Reading a minibinder interface on a pyridoxamine 5'-phosphate oxidase family protein

The surface to be covered is a helix near the target's N-terminus, along with neighboring loops and strands. The helix offers small, mostly nonpolar side chains, and charged residues lie around it. The target is a pyridoxamine 5'-phosphate oxidase family protein from Streptomycetaceae, and this sequence may be just one domain of it.

Target: MTVNGTSELDHAQCLALLGACRYGRVVFTDQALPVVVPVSCLLDRDGVVIGGCDDRRLDRLRDGDVVVFQADRASEAGDVTESVTVTGYTHSIHDAHEIDRIIGLAVDGYWCPKADEKIMSIGLTIVDGRRYLRAAG

The 63-residue starting binder: MKKEYDDNDVYYAELPDGSKIVIFRYGYYKIVDEEGNEKNGEFESVQELIDKLEAAGIEVKKV

Computed backbone of the complex, before any changes:
């Protein structure tokens, strides 16, 4: 039966989607208001590493802040959209060797952070994913 | 002709015991059981790993 609908991704599927995504957005509260900032991302073992956006709003985040990261993908046919959401704590990455390693993981050069750009990891405390199906004709 | 796999892609498969394997870029994979427990592993060739899985009858999908 082919119907429009939504279903949950299991944990493996969430990890697979996180590993495949290159961009997403981080959501956090700043002075009681929700803030959404687009980011480059990659999954580095047990954390989503974000950065690559010249956006000073990320400067407001401090280590230990709780944030939400979300990414999504659509199939080429447009009949499947998948979304994964991570809730976790932020941890800034300052070590030059670690930053060089992370940049090397961004194959195709899709992530080229500036020298003063903030790079953070978000731990995978809560991981949730959804698949949205659209019936094809 | 053999299907070729790309080291820069992410792959996914369901294993016969009900667990699932996610094959990441960078020579790294995770196996997730039905309870969500994770085991990590490393590999040198995505082609060899997936060929072995397919020889065992396991369908591998690109993410």
């Amino acid at each position: 039966m082919t119907v429009n609908g939504t279903s949950e991704l299991d944990h493996a599927q969430c990890l697979a989607l996180l590993g495949a995504c290159r961009y997403g957005r981080v959501v956090f509260t700043d002075q009681a208001l929700p803030v959404v900032v687009p980011v480059s991302c990659l999954l580095d073992r047990d954390g989503v590493v974000i950065g690559g956006c010249d956006d000073r709003r990320l400067d407001r985040l401090r280590d230990g802040d709780v944030v939400v990261f979300q990414a999504d993908r659509a199939s080429e046919a447009g009949d499947v959209t998948e979304s994964v959401t991570v809730t976790g704590y932020t941890h800034s990455i300052h070590d030059a060797h670690e930053i060089d390693r992370i940049i090397g993981l961004a194959v195709d050069g899709y992530w080229c952070p500036k020298a003063d750009e903030k790079i953070m990891s978000i731990g995978l405390t809560i991981v949730d994913g959804r698949r949205y199906l659209r019936a094809a004709g | 002709m053999k299907k070729e796999y790309d080291d820069n892609d992410v792959y996914y498969a369901e294993l016969p015991d009900g667990s699932k394997i996610v094959i990441f870029r960078y020579g790294y994979y995770k196996i997730v059981d039905e309870e969500g427990n994770e085991k990590n592993g490393e590999f040198e060739s995505v082609q060899e790993l997936i060929d072995k899985l397919e020889a065992a009858g396991i369908e591998v999908k690109k993410v």

All structures and binding effects here are computed by a model, not measured. Every mutation is in the binder, and each mutant is compared with the baseline, the best design up to that point.

What happens when R25K and Y26N alter one binder loop together? Predicted affinity is lower. R25 donates a hydrogen bond to the backbone of target G19, despite lying near the positive target R22, whereas lysine only grazes the surface. N26 still rests against target L105 but lacks the tyrosine's hydrogen bond to that residue's backbone. Shorter reach may explain both losses, though their costs cannot be separated.

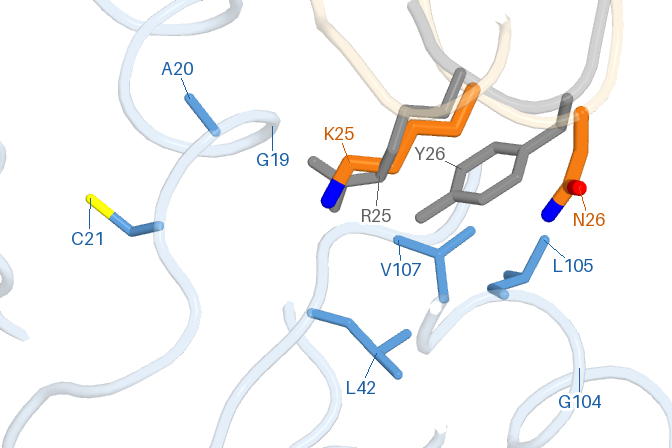
R25K and Y26N near target G19, L105 and V107, with old side chains gray, new ones orange and target residues blue. The close-ups each come from a single predicted structure, whose polar contacts are dashed; some don't hold up in repeat predictions, and the text doesn't count them.

How does Y26G fare when paired with Y28F? This mutant scores above the baseline and replaces it. Glycine gives up the hydrogen bond and most of the contact with target L105, so the design can evidently do without them. F28, in the third strand, lies against target R45 as the tyrosine did, without needing a hydroxyl. Glycine may ease the turn, but the contacts do not explain the gain.

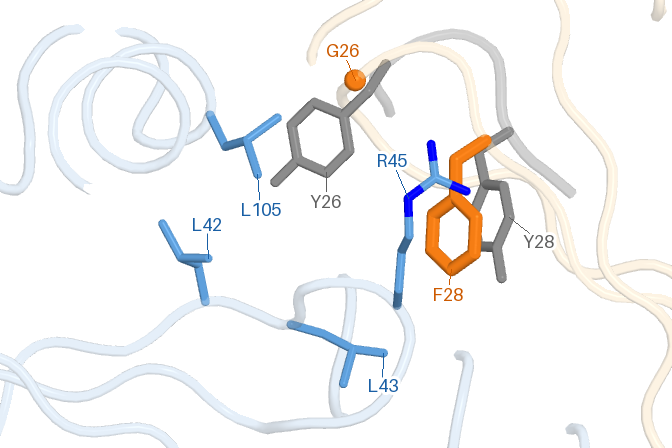
Y28F and Y26G with target L43, R45 and L105.

Suppose two charged strand residues become aromatic, through K30Y and E42Y? The result is a far poorer predicted binder, which the model cannot place with confidence. In the baseline, K30 forms a salt bridge with target D46 and a hydrogen bond to the backbone of target R45, while E42 pairs with the R45 side chain. Tyrosine can replace neither charge, which plausibly undoes the match with this loop.

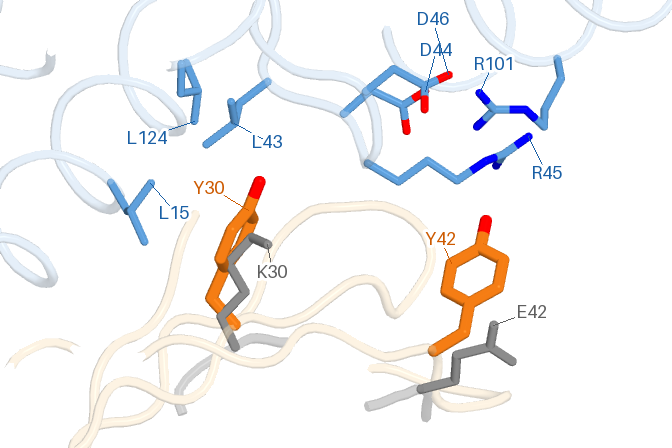
K30Y and E42Y with target L43, D44, R45 and D46.

What about K30D with V32R, both in the third strand? Predicted affinity is much lower, and the binder shifts on the target. Neither new residue keeps a steady contact. Aspartate would be repelled by target D46, and arginine is long and charged for the spot where V32 meets target H11 and A12. In the shifted pose, binder F24 leaves target L15 and G19 for D44, while binder V22 and Y29 settle against L15.

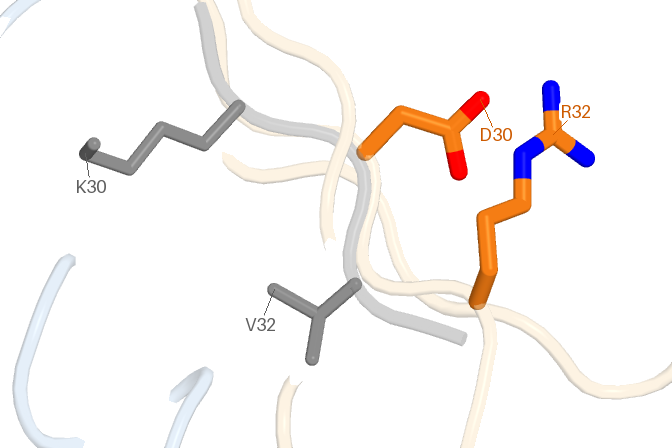
V32R and K30D, with the old binder laid onto the new pose.

What does E42P do on its own? It is predicted to be severely damaging. Proline still touches target R45 but cannot form the salt bridge, and the backbone hydrogen bond from binder V63 to target R73 also disappears. The charge probably matters, although proline may also distort the fourth strand by removing a backbone NH.

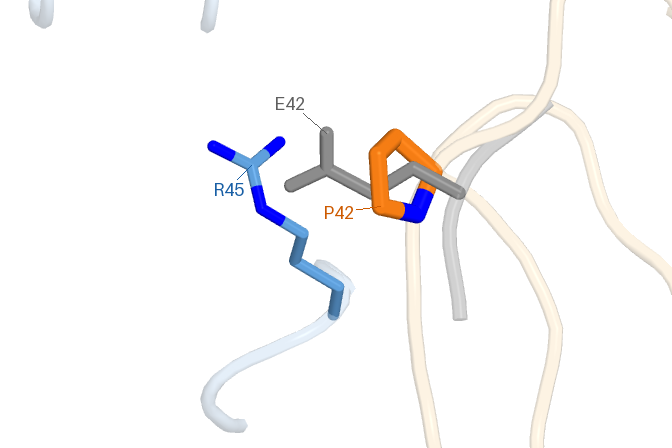
E42P beside target R45, with the old binder laid onto the new pose.

Staying in that strand, how does E38Y compare? It scores below the baseline. E38 both lies against target H11 and hydrogen-bonds to it, while tyrosine scarcely reaches it. A flexible side chain tipped with a carboxylate seems to suit this histidine better than a rigid ring.

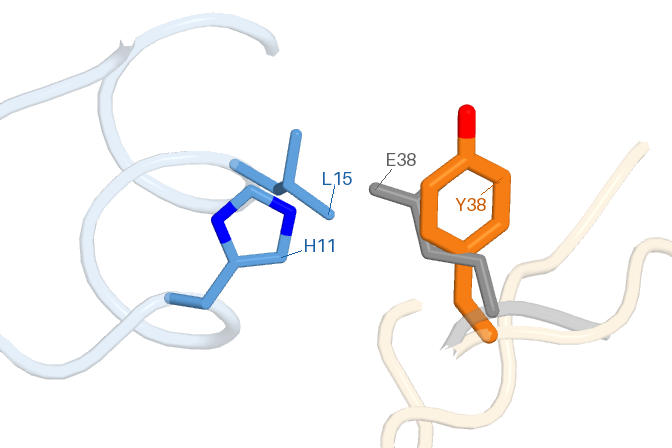
E38Y with target H11 and L15.

What comes of reversing a charge near the binder's C-terminus, with K61E? The mutation is expected to enhance affinity, and it joins the baseline. Neither residue has a steady partner on the target, and the hydrogen bond from binder R25 to target G19 even drops out of this model. Longer-range electrostatics could be involved, but direct contacts offer no explanation.

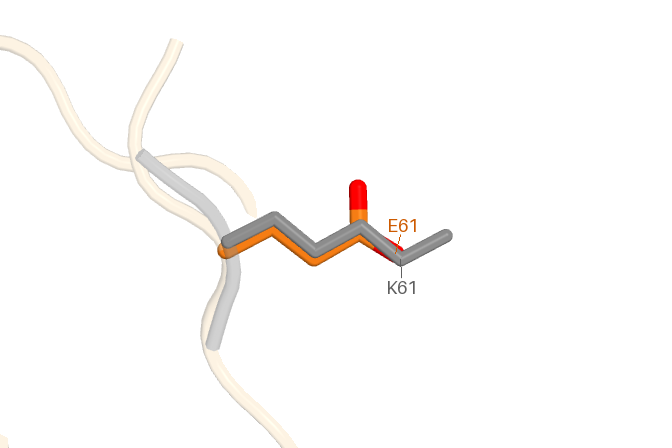
K61E, with no target residue close enough to draw.

Where do N8D and F24I take the design? Predicted affinity is lower. F24, in the second strand, spans target L15, G19 and L43, whereas the smaller isoleucine reaches only L43. N8 merely brushes target R22, and its replacement puts a negative charge near target D108. Binder V22 and K30 now touch target L15, and the R25 hydrogen bond returns, apparently without making up the difference. Either lost packing or repulsion could be responsible.

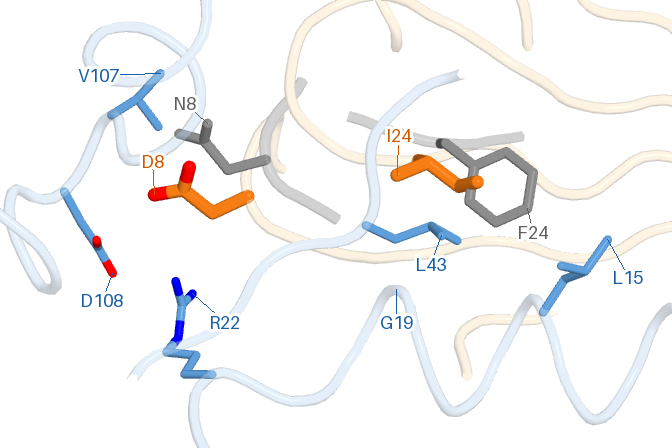
F24I and N8D with target L15, G19, R22, L43 and D108.

And Y12L together with N40E? This pair is predicted to be advantageous, and both mutations are carried forward. Position 12, in the first strand, only skims the target helix before and after. N40 has no steady contact, but E40 joins E42 in pairing with target R45, despite the nearby negative charge of target D46. Binder K20 also gains packing against target D10. The new salt bridge is the likeliest cause, though it is not tested alone.

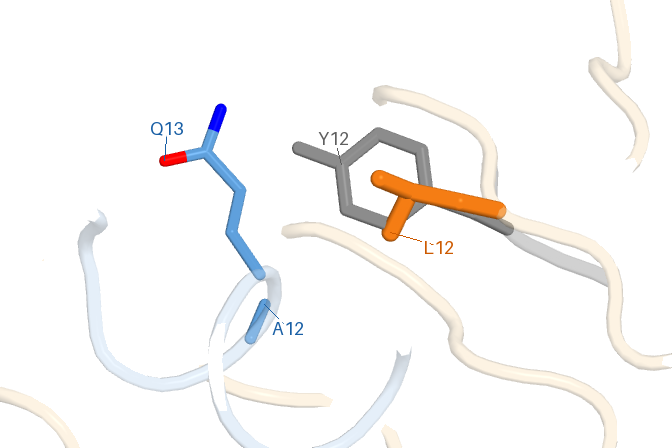
Y12L beside target A12 and Q13.

What is the effect of G27N, in the third strand, with A55E, in the binder's helix? Predicted affinity is about the same, so the baseline stands. Neither position engages the target steadily before or after, which probably leaves room for these polar side chains.

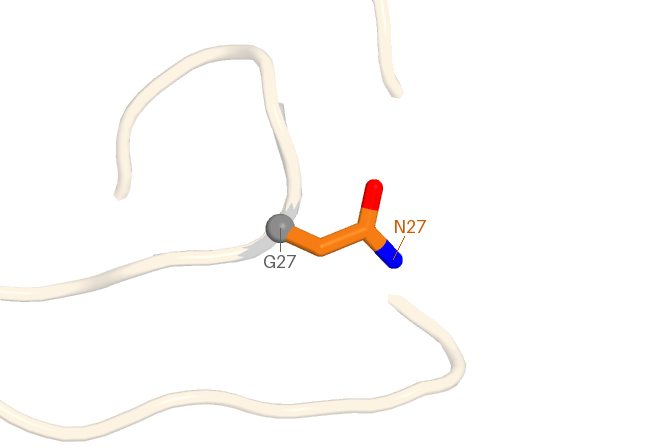
G27N, with no target residue in drawing range.

How about another charge reversal, K39E? It is predicted to be tolerated, with no clear gain, and is not kept. Although it lies between the interface residues E38 and E40, position 39 finds no lasting partner with either charge. Side chains alternate faces along a strand, so this one probably points away.

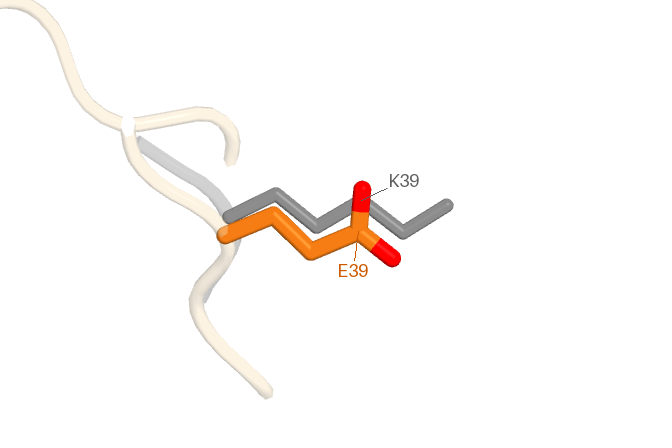
K39E, shown without target residues because none is near.

What if two valines grow, through V22L and V63M? The mutant scores far below the baseline. V22 sits on target A12 and A16, and leucine keeps these while adding L15. M63 retains the valine's contact with target A16 and its backbone hydrogen bond to target R73. Elsewhere, however, binder V10 loses target A16, and binder K20 no longer packs against target D10. The extra bulk may prop the binder off the helix, though either mutation could be the cause.

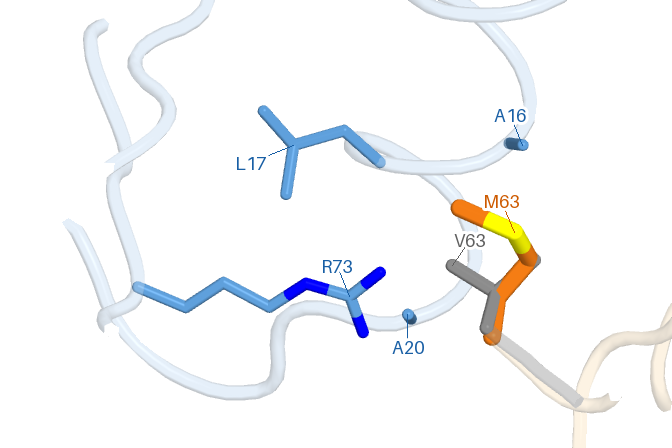
V63M with target A16, L17, A20 and R73.

What happens when E38Y returns alongside F28L? The pair is expected to reduce affinity sharply. Leucine loses the steady contact that F28 makes with target R45, while Y38 leaves target H11 and only brushes R45. E38Y was already unfavorable alone, on an earlier baseline. The larger drop here suggests that the flat ring at 28 also contributes, as aromatic rings often do beside arginine.

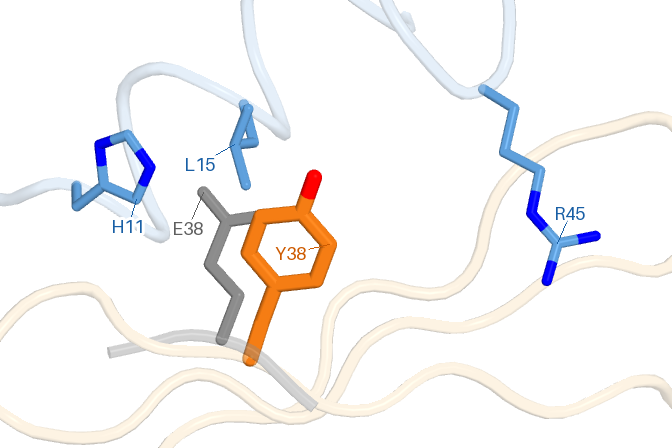
E38Y with target H11, L15 and R45.

How does the binder respond to E4P, near its N-terminus, and V46A, in its helix? It scores level with the baseline, and neither is adopted. Both positions lack steady target contacts in either design, so this proline, unlike the one at 42, displaces no interaction with the target.

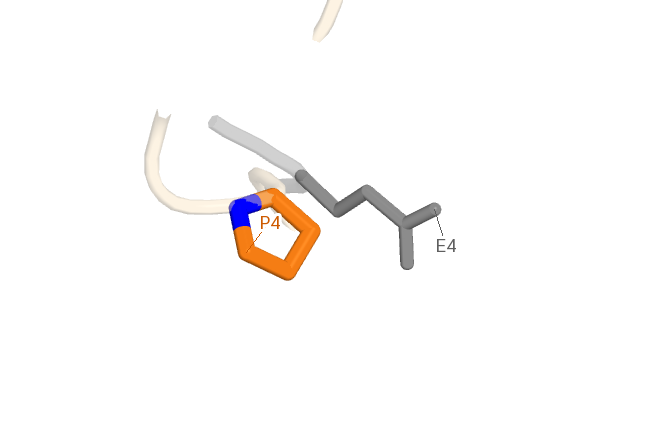
E4P, with no target residue nearby to draw.

What follows from adding a hydroxyl with F43Y? Predicted affinity is essentially unchanged, and the baseline stays. Neither ring at this loop position holds on to the target. Binder K20 loses its packing against target D10, suggesting that this contact can come and go at little cost.

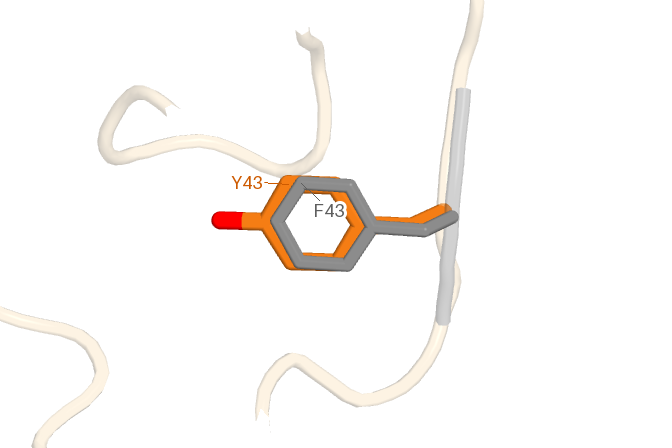
F43Y, with no target residue close enough to appear.

What do V22H and K30E do together? They give a much poorer predicted binder, with no reliable placement on the target. Histidine brings a larger, polar ring to the snug site on target A12 and A16, and glutamate puts an acid where lysine paired with target D46. Every mutant at 22 or 30 has fallen steeply, but always with a second mutation, so neither position's share is known.

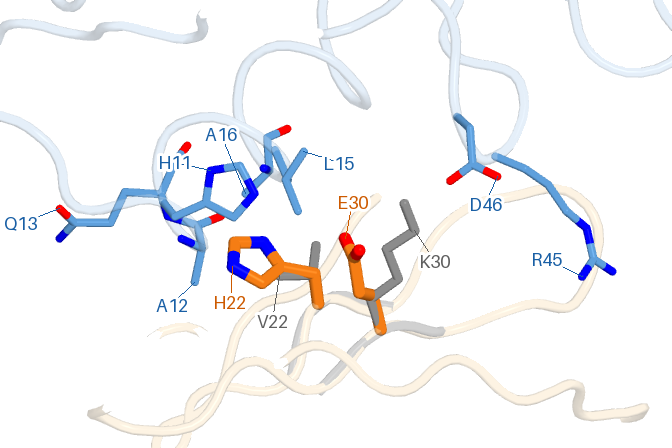
V22H and K30E laid onto the earlier design's pose, with target A12, A16, R45 and D46.

How do L12F and E38T compare with the baseline? Predicted affinity is lower. Phenylalanine rests more firmly on target A12 than leucine does, but binder V10 loses target A16. Threonine is probably too short to hydrogen-bond with target H11, which it hardly touches. That loss echoes E38Y, although the added bulk at 12 may contribute too.

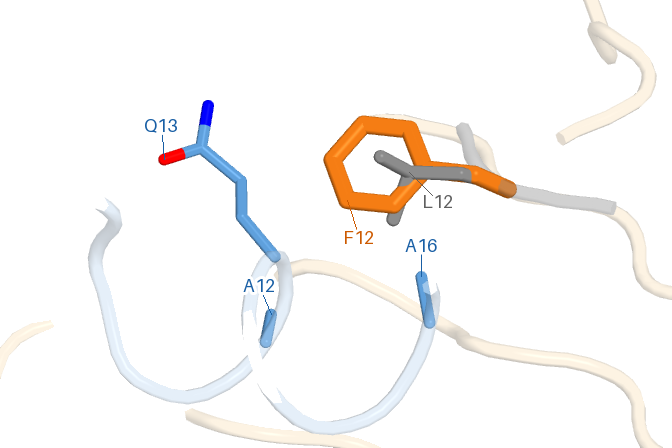
L12F with target A12, Q13 and A16.

The best design therefore carries Y12L, Y26G, Y28F, N40E and K61E. It is a far better predicted binder than the start, with a confidently modelled interface.

Final sequence: MKKEYDDNDVYLAELPDGSKIVIFRGGFYKIVDEEGNEKEGEFESVQELIDKLEAAGIEVEKV

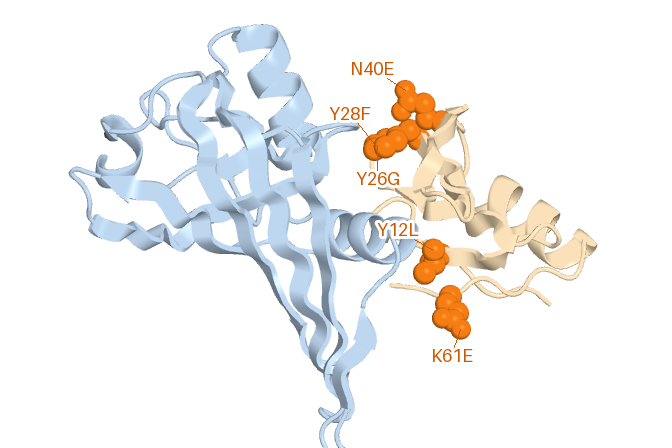
The final complex, with the target pale blue, the binder pale orange and side chains that differ from the start as orange spheres.

So what does this target want? Along its helix, the predictions favor close nonpolar packing: compact valines at binder positions 10, 22, 32 and 63, and a phenylalanine at 24 spanning target L15, G19 and L43. Around the helix, they favor matched polar partners. Binder K30 pairs with target D46, E38 with target H11, and E40 and E42 with target R45, which also rests against the ring of F28. Binder K20 pairs with target D10 throughout the start and final models, though it is never mutated, and R25 reaches the backbone of target G19 in both. Glutamate at 61 is preferred for reasons the contacts do not show.

The predictions argue against replacing E38, putting proline at 42, or losing the positive charge at 30. They also caution against extra bulk over the helix's alanines, smaller side chains at 24 and 28, and an acid near target D108, though these lessons come from paired mutations and are less certain.